The target was an alpha-D-phosphohexomutase alpha/beta/alpha domain-containing protein from Thermus.

Target sequence: MGLEEDLRELHPLPHPLFYGVDPDPKPENLPTLLVLMKAVEPPAVGFALDGDADRLSVVLPGGEVMPPDRVLKALEEALKGKEVQGDGQGRYLFPWYLPEPDPFLAALLLMGKLL

Starting nanobody, numbered sequentially along the chain: DVQLVESGGGLVQAGGSLRVSCAASGRTSGILLMGWFRQAPGKEREFVAAIRWSDDRTYYADSVKGRFTISRDSAKNTVYLQMNSLKPEDTAVYYCAAFARPPGGSSGGLALLAYWGQGTQVTVSS

All structures and mutational effects described here came from computer predictions, and none was measured.

## Step 1: P102T

The mutation P102T, in the binder's CDR3, made no real difference to predicted binding. Proline had rested against Leu36 on a target helix, and threonine did the same, although the pose shifted. The contact apparently did not need the proline ring. The starting sequence remained the working design.

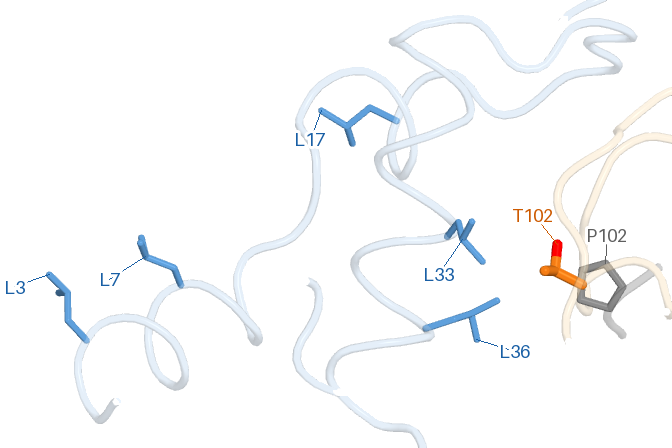
P102T near target Leu33 and Leu36, with the old side chain in gray, the new one in orange and target residues in blue. Only one of the repeated predictions is pictured each time, with dashes for its possible hydrogen bonds; the text follows the consensus of the predictions, so the two can differ.

## Step 2: L112F

In the model, L112F left the binder far better at binding the target. This CDR3 leucine had offered only a backbone hydrogen bond to Phe47, in a target strand. Phenylalanine kept that bond and, in a shifted pose, lay against target Phe47, Leu49, Phe104 and Ala107. The larger ring probably filled hydrophobic space between strand and helix that leucine had left unused. L112F entered the working design.

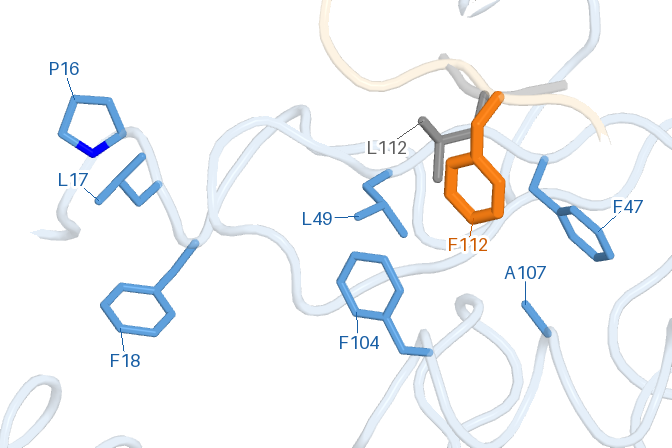
L112F among target Phe47, Leu49, Phe104 and Ala107.

## Step 3: A97V

The A97V variant showed essentially unchanged predicted binding. At the base of CDR3, valine touched target Met111 just as alanine had. The pose moved and binder Phe99 picked up target Phe104, but valine itself found no new partner. The mutation was not kept.

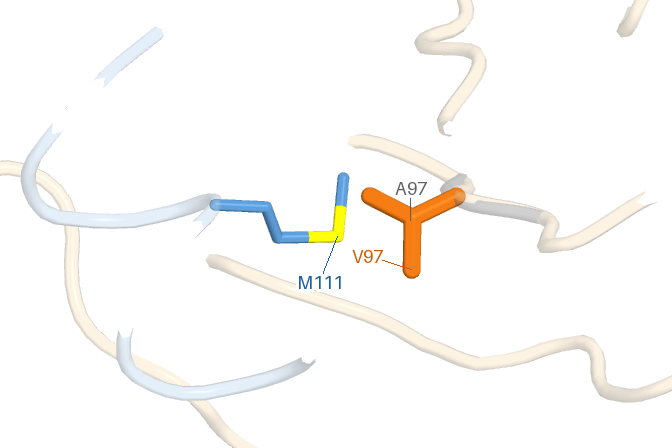
A97V beside target Met111, with the old binder laid onto the new pose.

## Step 4: F99I

With F99I, the predicted affinity went up. This CDR3 phenylalanine had contacted target Phe47, Ala107, Leu108 and Met111, and isoleucine held all but Leu108. Elsewhere, binder Leu32 gained target Phe104 and binder Ala111 gained target Leu33, while binder Phe112 lost its packing against Phe47, Phe104 and Ala107.

A smaller hydrophobic side chain may have let the loops settle more comfortably, though such a mixed exchange of contacts left the cause uncertain. F99I joined L112F in the working design.

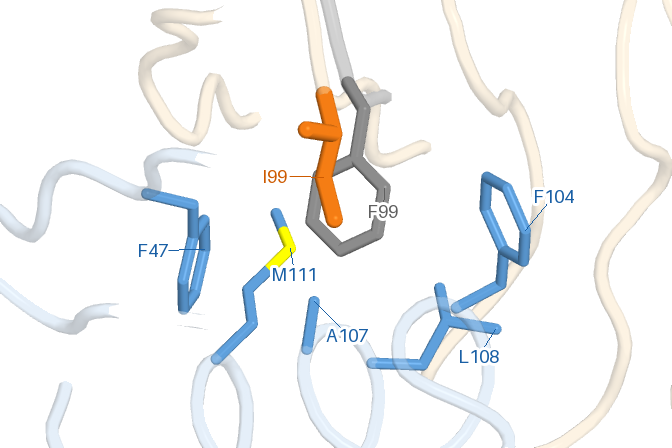
F99I facing target Phe47, Ala107, Leu108 and Met111.

## Step 5: Y59F

The computed verdict on Y59F was that it strongly destabilized binding. Tyr59, in CDR2, had nestled against target Tyr97, Asp102, Leu105 and Leu108 and formed a hydrogen bond to Asp102. With phenylalanine, the model could not place the binder reliably. Since only the hydroxyl had been removed, its bond to the aspartate was probably an important anchor. Tyrosine stayed.

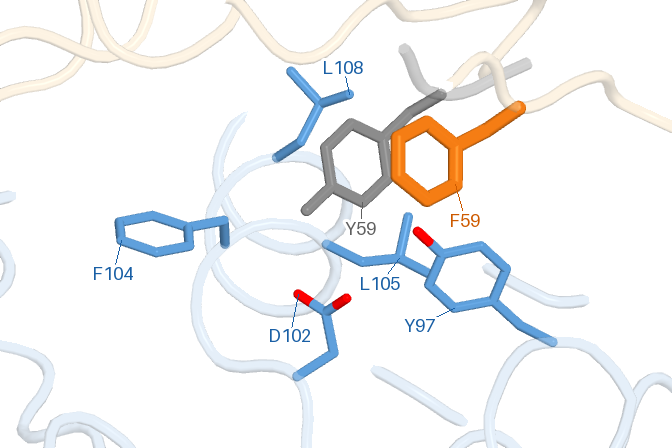
Y59F with target Tyr97, Asp102, Leu105 and Leu108.

## Step 6: G105L and S106P

Two mutations were made together in CDR3, G105L and S106P, and the predicted outcome was better binding. Neither original residue had made a consistent contact with the target. Leucine now leaned on Thr32 in a target helix, and proline just grazed the same residue.

Leucine may have supplied useful packing, and exchanging glycine and serine for more constrained residues may have stiffened the loop. Neither mutation was tried alone, so the credit could not be divided. Both were carried into the working design.

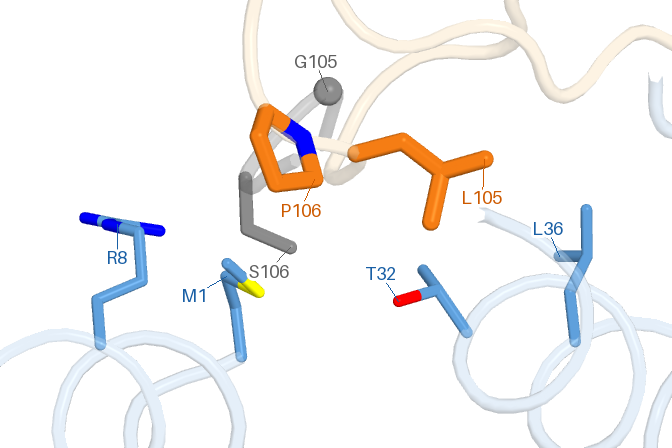
G105L and S106P near target Thr32 and Leu36.

## Step 7: L110R

L110R appeared to leave the modelled binder no better or worse at binding. The backbone of this CDR3 residue had hydrogen bonded to target Asn29 and Leu49, with some packing against Leu49 as well. Arginine preserved all of this and added a hydrogen bond to the backbone of target Asp50. The position seemed to contribute mainly through its main chain, which both residues supplied. Leucine was retained.

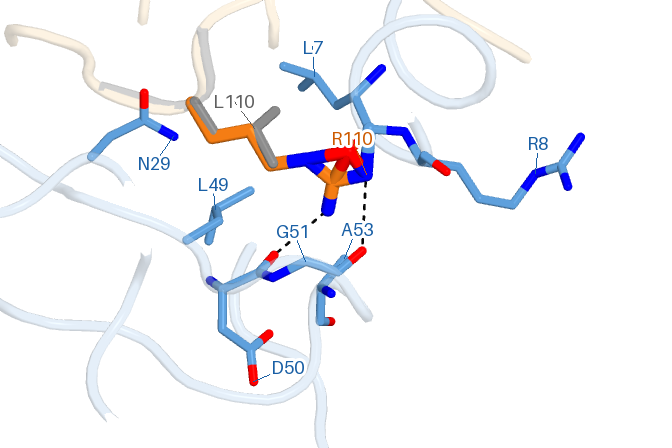
L110R near target Asn29, Leu49 and Asp50.

## Step 8: L33Y

The L33Y variant showed sharply reduced predicted binding. Binder Leu33, in CDR1, had sat against both Phe104 and Leu108 on a target helix, whereas tyrosine touched only Phe104. The pose shifted, and CDR2 loosened: Arg52 lost target Phe104, and Tyr59 lost both target Leu105 and its hydrogen bond to Asp102.

Binder Phe112 regained its packing on target Phe47, but that did not compensate. The bulkier ring probably pushed the binder out of register with the helix, and the mutation was dropped.

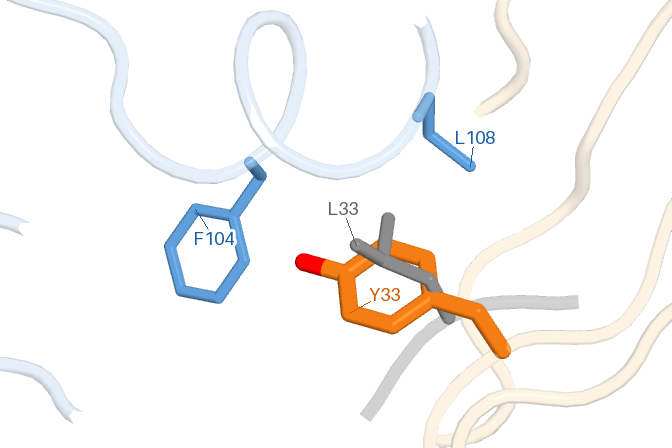
L33Y facing target Phe104 and Leu108.

## Step 9: L32Y

Predicted affinity fell steeply with L32Y. Both leucine and tyrosine at this CDR1 position touched target Phe104, so the contacts did not explain the loss. A longer ring with a polar tip may have fitted poorly in these hydrophobic surroundings. The working design kept leucine.

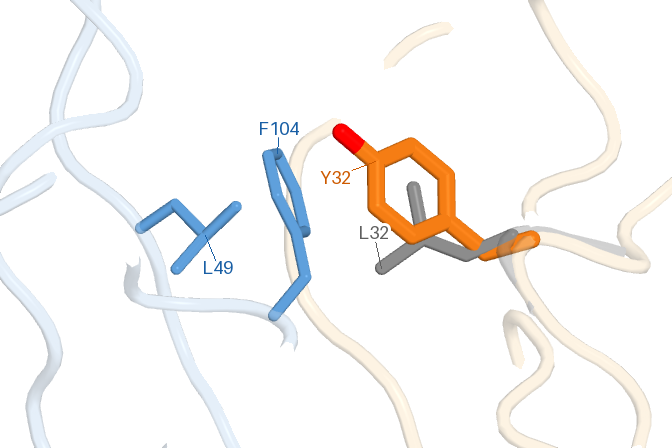
L32Y near target Leu49 and Phe104.

## Step 10: R52K

R52K was computed to be neutral for binding. Arg52, in CDR2, had lain against target Phe104, and lysine did likewise. Both offer a long, flexible stem that can rest on an aromatic ring, ending in a positive charge, so the guanidinium group itself seemed dispensable. Arginine stayed in place.

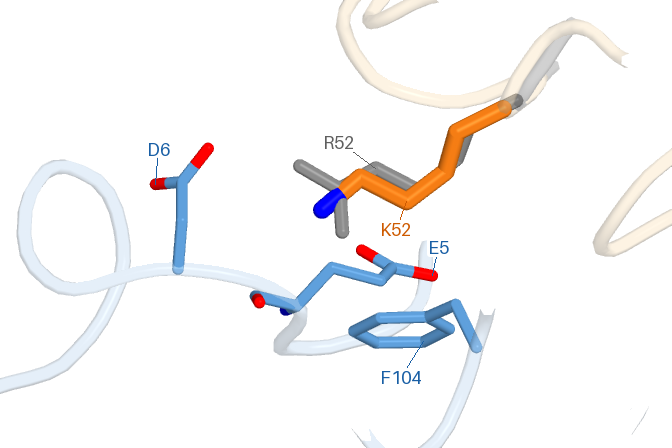
R52K with target Phe104, Glu5 and Asp6.

## Step 11: A114L

The mutation A114L was made in CDR3, and the predicted outcome was a large decline in binding. Alanine had formed a backbone hydrogen bond with Val45 in the target strand while touching Met111. The leucine variant yielded no trustworthy pose. With the two main chains so close, there was probably little room for more than a methyl group. The working design was unchanged.

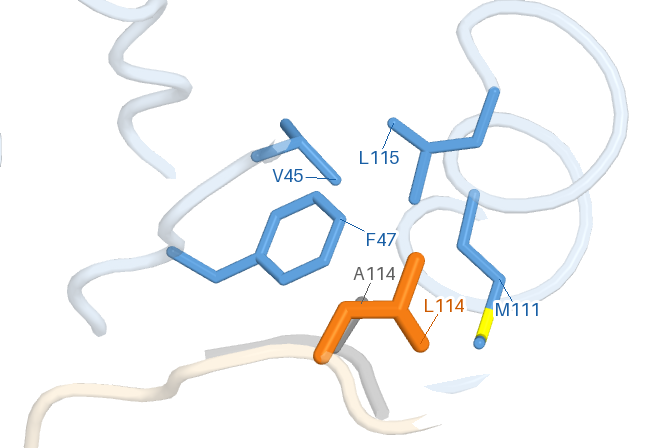
A114L near target Val45, Phe47, Met111 and Leu115, with the variant laid onto the earlier design's pose.

## Step 12: A114W

In the model, A114W made the binder much worse at binding the target. Tryptophan reached target Val45, Met111 and Leu115, but alanine's backbone hydrogen bond to Val45 disappeared. Binder Ala97 also lost target Met111, while binder Leu110 gained a contact with target Asp50. As with leucine, bulk seemed to be the problem, here perhaps wedging the paired backbones apart. Alanine was kept.

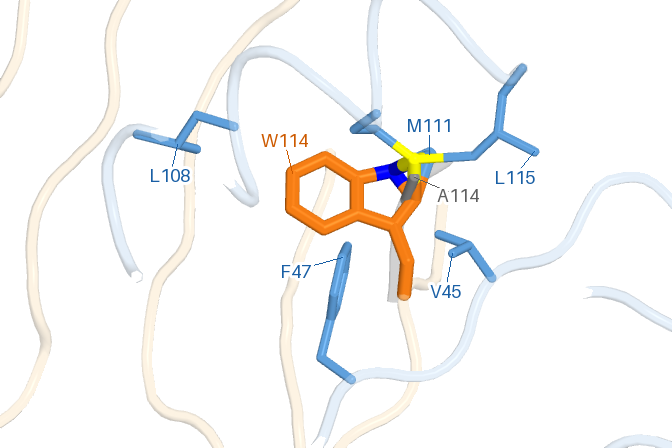
A114W among target Val45, Met111 and Leu115.

## Step 13: L113Y

The L113Y variant showed much weaker predicted binding. This CDR3 leucine had touched target Leu36, and tyrosine extended the contact to Met37, Val40 and Ala44. The added contacts gave no account of the decline. The ring may have crowded the site or buried its hydroxyl without a partner. The mutation was set aside.

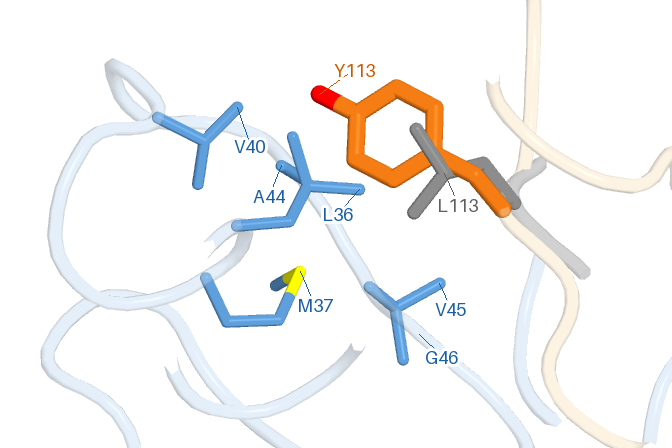
L113Y with target Leu36, Met37, Val40 and Ala44.

## Step 14: R57I

With R57I, the predicted affinity stayed about level. Arg57, in CDR2, had hydrogen bonded to Tyr97 and rested on Leu98 in a target loop, whereas isoleucine only brushed Tyr97. Giving up those interactions cost little, which suggested that they were peripheral. The working design retained arginine.

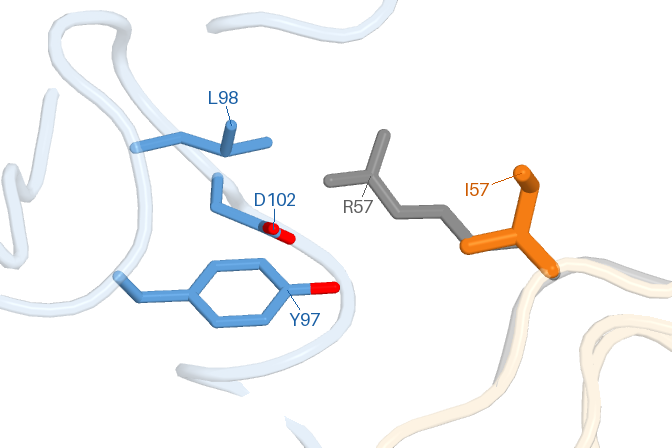
R57I near target Tyr97, Leu98 and Asp102.

## Step 15: R52W

R52W was computed to be strongly destabilizing for binding. Tryptophan still met target Phe104, as arginine had, but binder Ile99 lost its contact with target Phe47. Unlike the flexible lysine, a broad, rigid indole may have disturbed the seating of the neighboring loops, and it also removed the positive charge. It was not adopted.

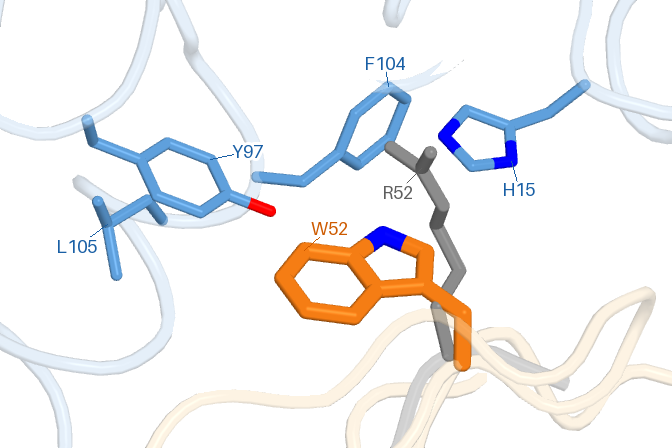
R52W near target Tyr97, Phe104 and Leu105, with the old binder laid onto the new pose.

## Step 16: A50I

The mutation A50I was introduced at the start of CDR2, and predicted binding declined severely. Alanine had sat directly against target Leu108; with isoleucine, the model found no dependable arrangement for the complex. The branched side chain probably took up space that the target helix needed. Alanine remained.

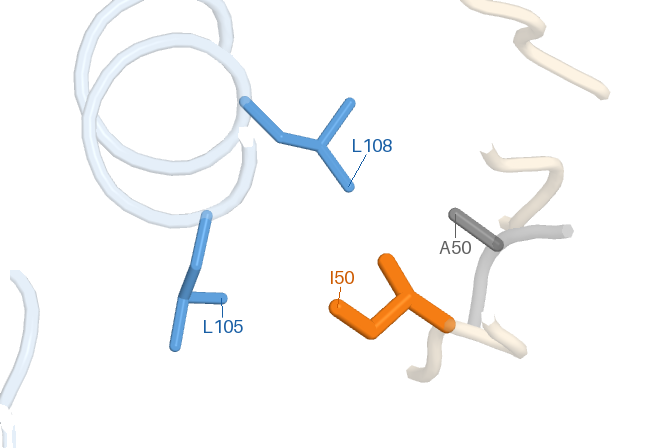
A50I facing target Leu105 and Leu108.

## Step 17: R52P

R52P appeared to leave the modelled binder worse at binding. Proline kept arginine's contact with target Phe104, but binder Ile99 lost target Leu108, which it had regained in the working design. Proline may have distorted the CDR2 backbone. Taken with lysine and tryptophan, this suggested a preference for a long, flexible, positively charged residue, without separating shape from charge. The mutation was not kept.

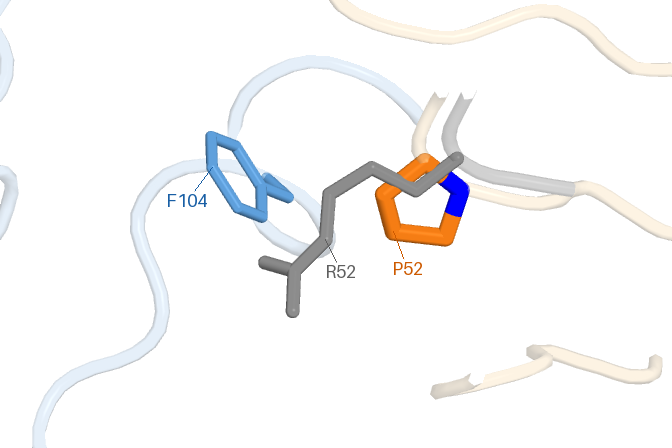
R52P beside target Phe104.

## The final design and what the target wants

The best design came from step 6 and carried F99I, G105L, S106P and L112F. It was predicted to bind far better than the starting nanobody, with a confidently modelled interface.

Final sequence: DVQLVESGGGLVQAGGSLRVSCAASGRTSGILLMGWFRQAPGKEREFVAAIRWSDDRTYYADSVKGRFTISRDSAKNTVYLQMNSLKPEDTAVYYCAAIARPPGLPSGGLAFLAYWGQGTQVTVSS

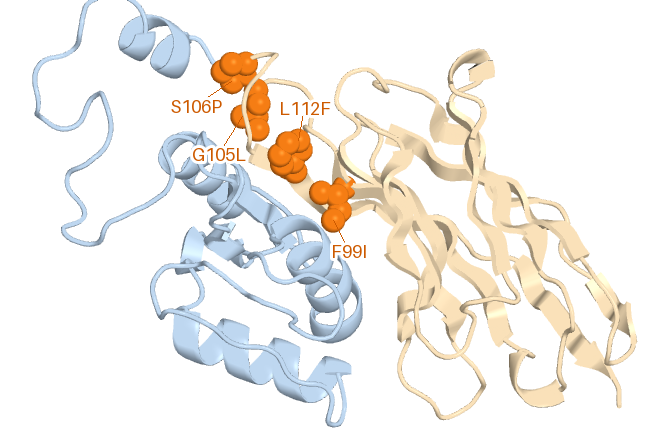
The final complex, with the target in pale blue, the binder in pale orange and side chains that differ from the start as orange spheres.

The predictions favored a close, mostly hydrophobic fit around the target helix bearing Phe104, Leu108 and Met111. On the binder, that meant leucines at 32 and 33, a small alanine at 50, isoleucine over phenylalanine at 99, and arginine or lysine at 52. Framework Phe37, Phe47 and Trp116 also lined this helix but were never varied. The clearest polar requirement was the hydroxyl of binder Tyr59, paired with target Asp102.

They also favored running CDR3 along the target strand, with the backbones of binder residues 110, 112 and 114 bonded to target Leu49, Phe47 and Val45, respectively. This stretch did best with phenylalanine at 112, leucine at 113 and alanine at 114, and the Leu105 and Pro106 pair helped near target Thr32. Binder positions 57, 97, 102 and 110 each tolerated the one substitution tried, without benefit.

The changes to avoid, by these predictions, were added bulk at binder positions 32, 33, 50, 113 and 114, tryptophan or proline at 52, and loss of the Tyr59 hydroxyl. Touching more of the target was no guarantee of better predicted binding, and preserving the backbone pairing and the close fit against the helix appeared to matter more.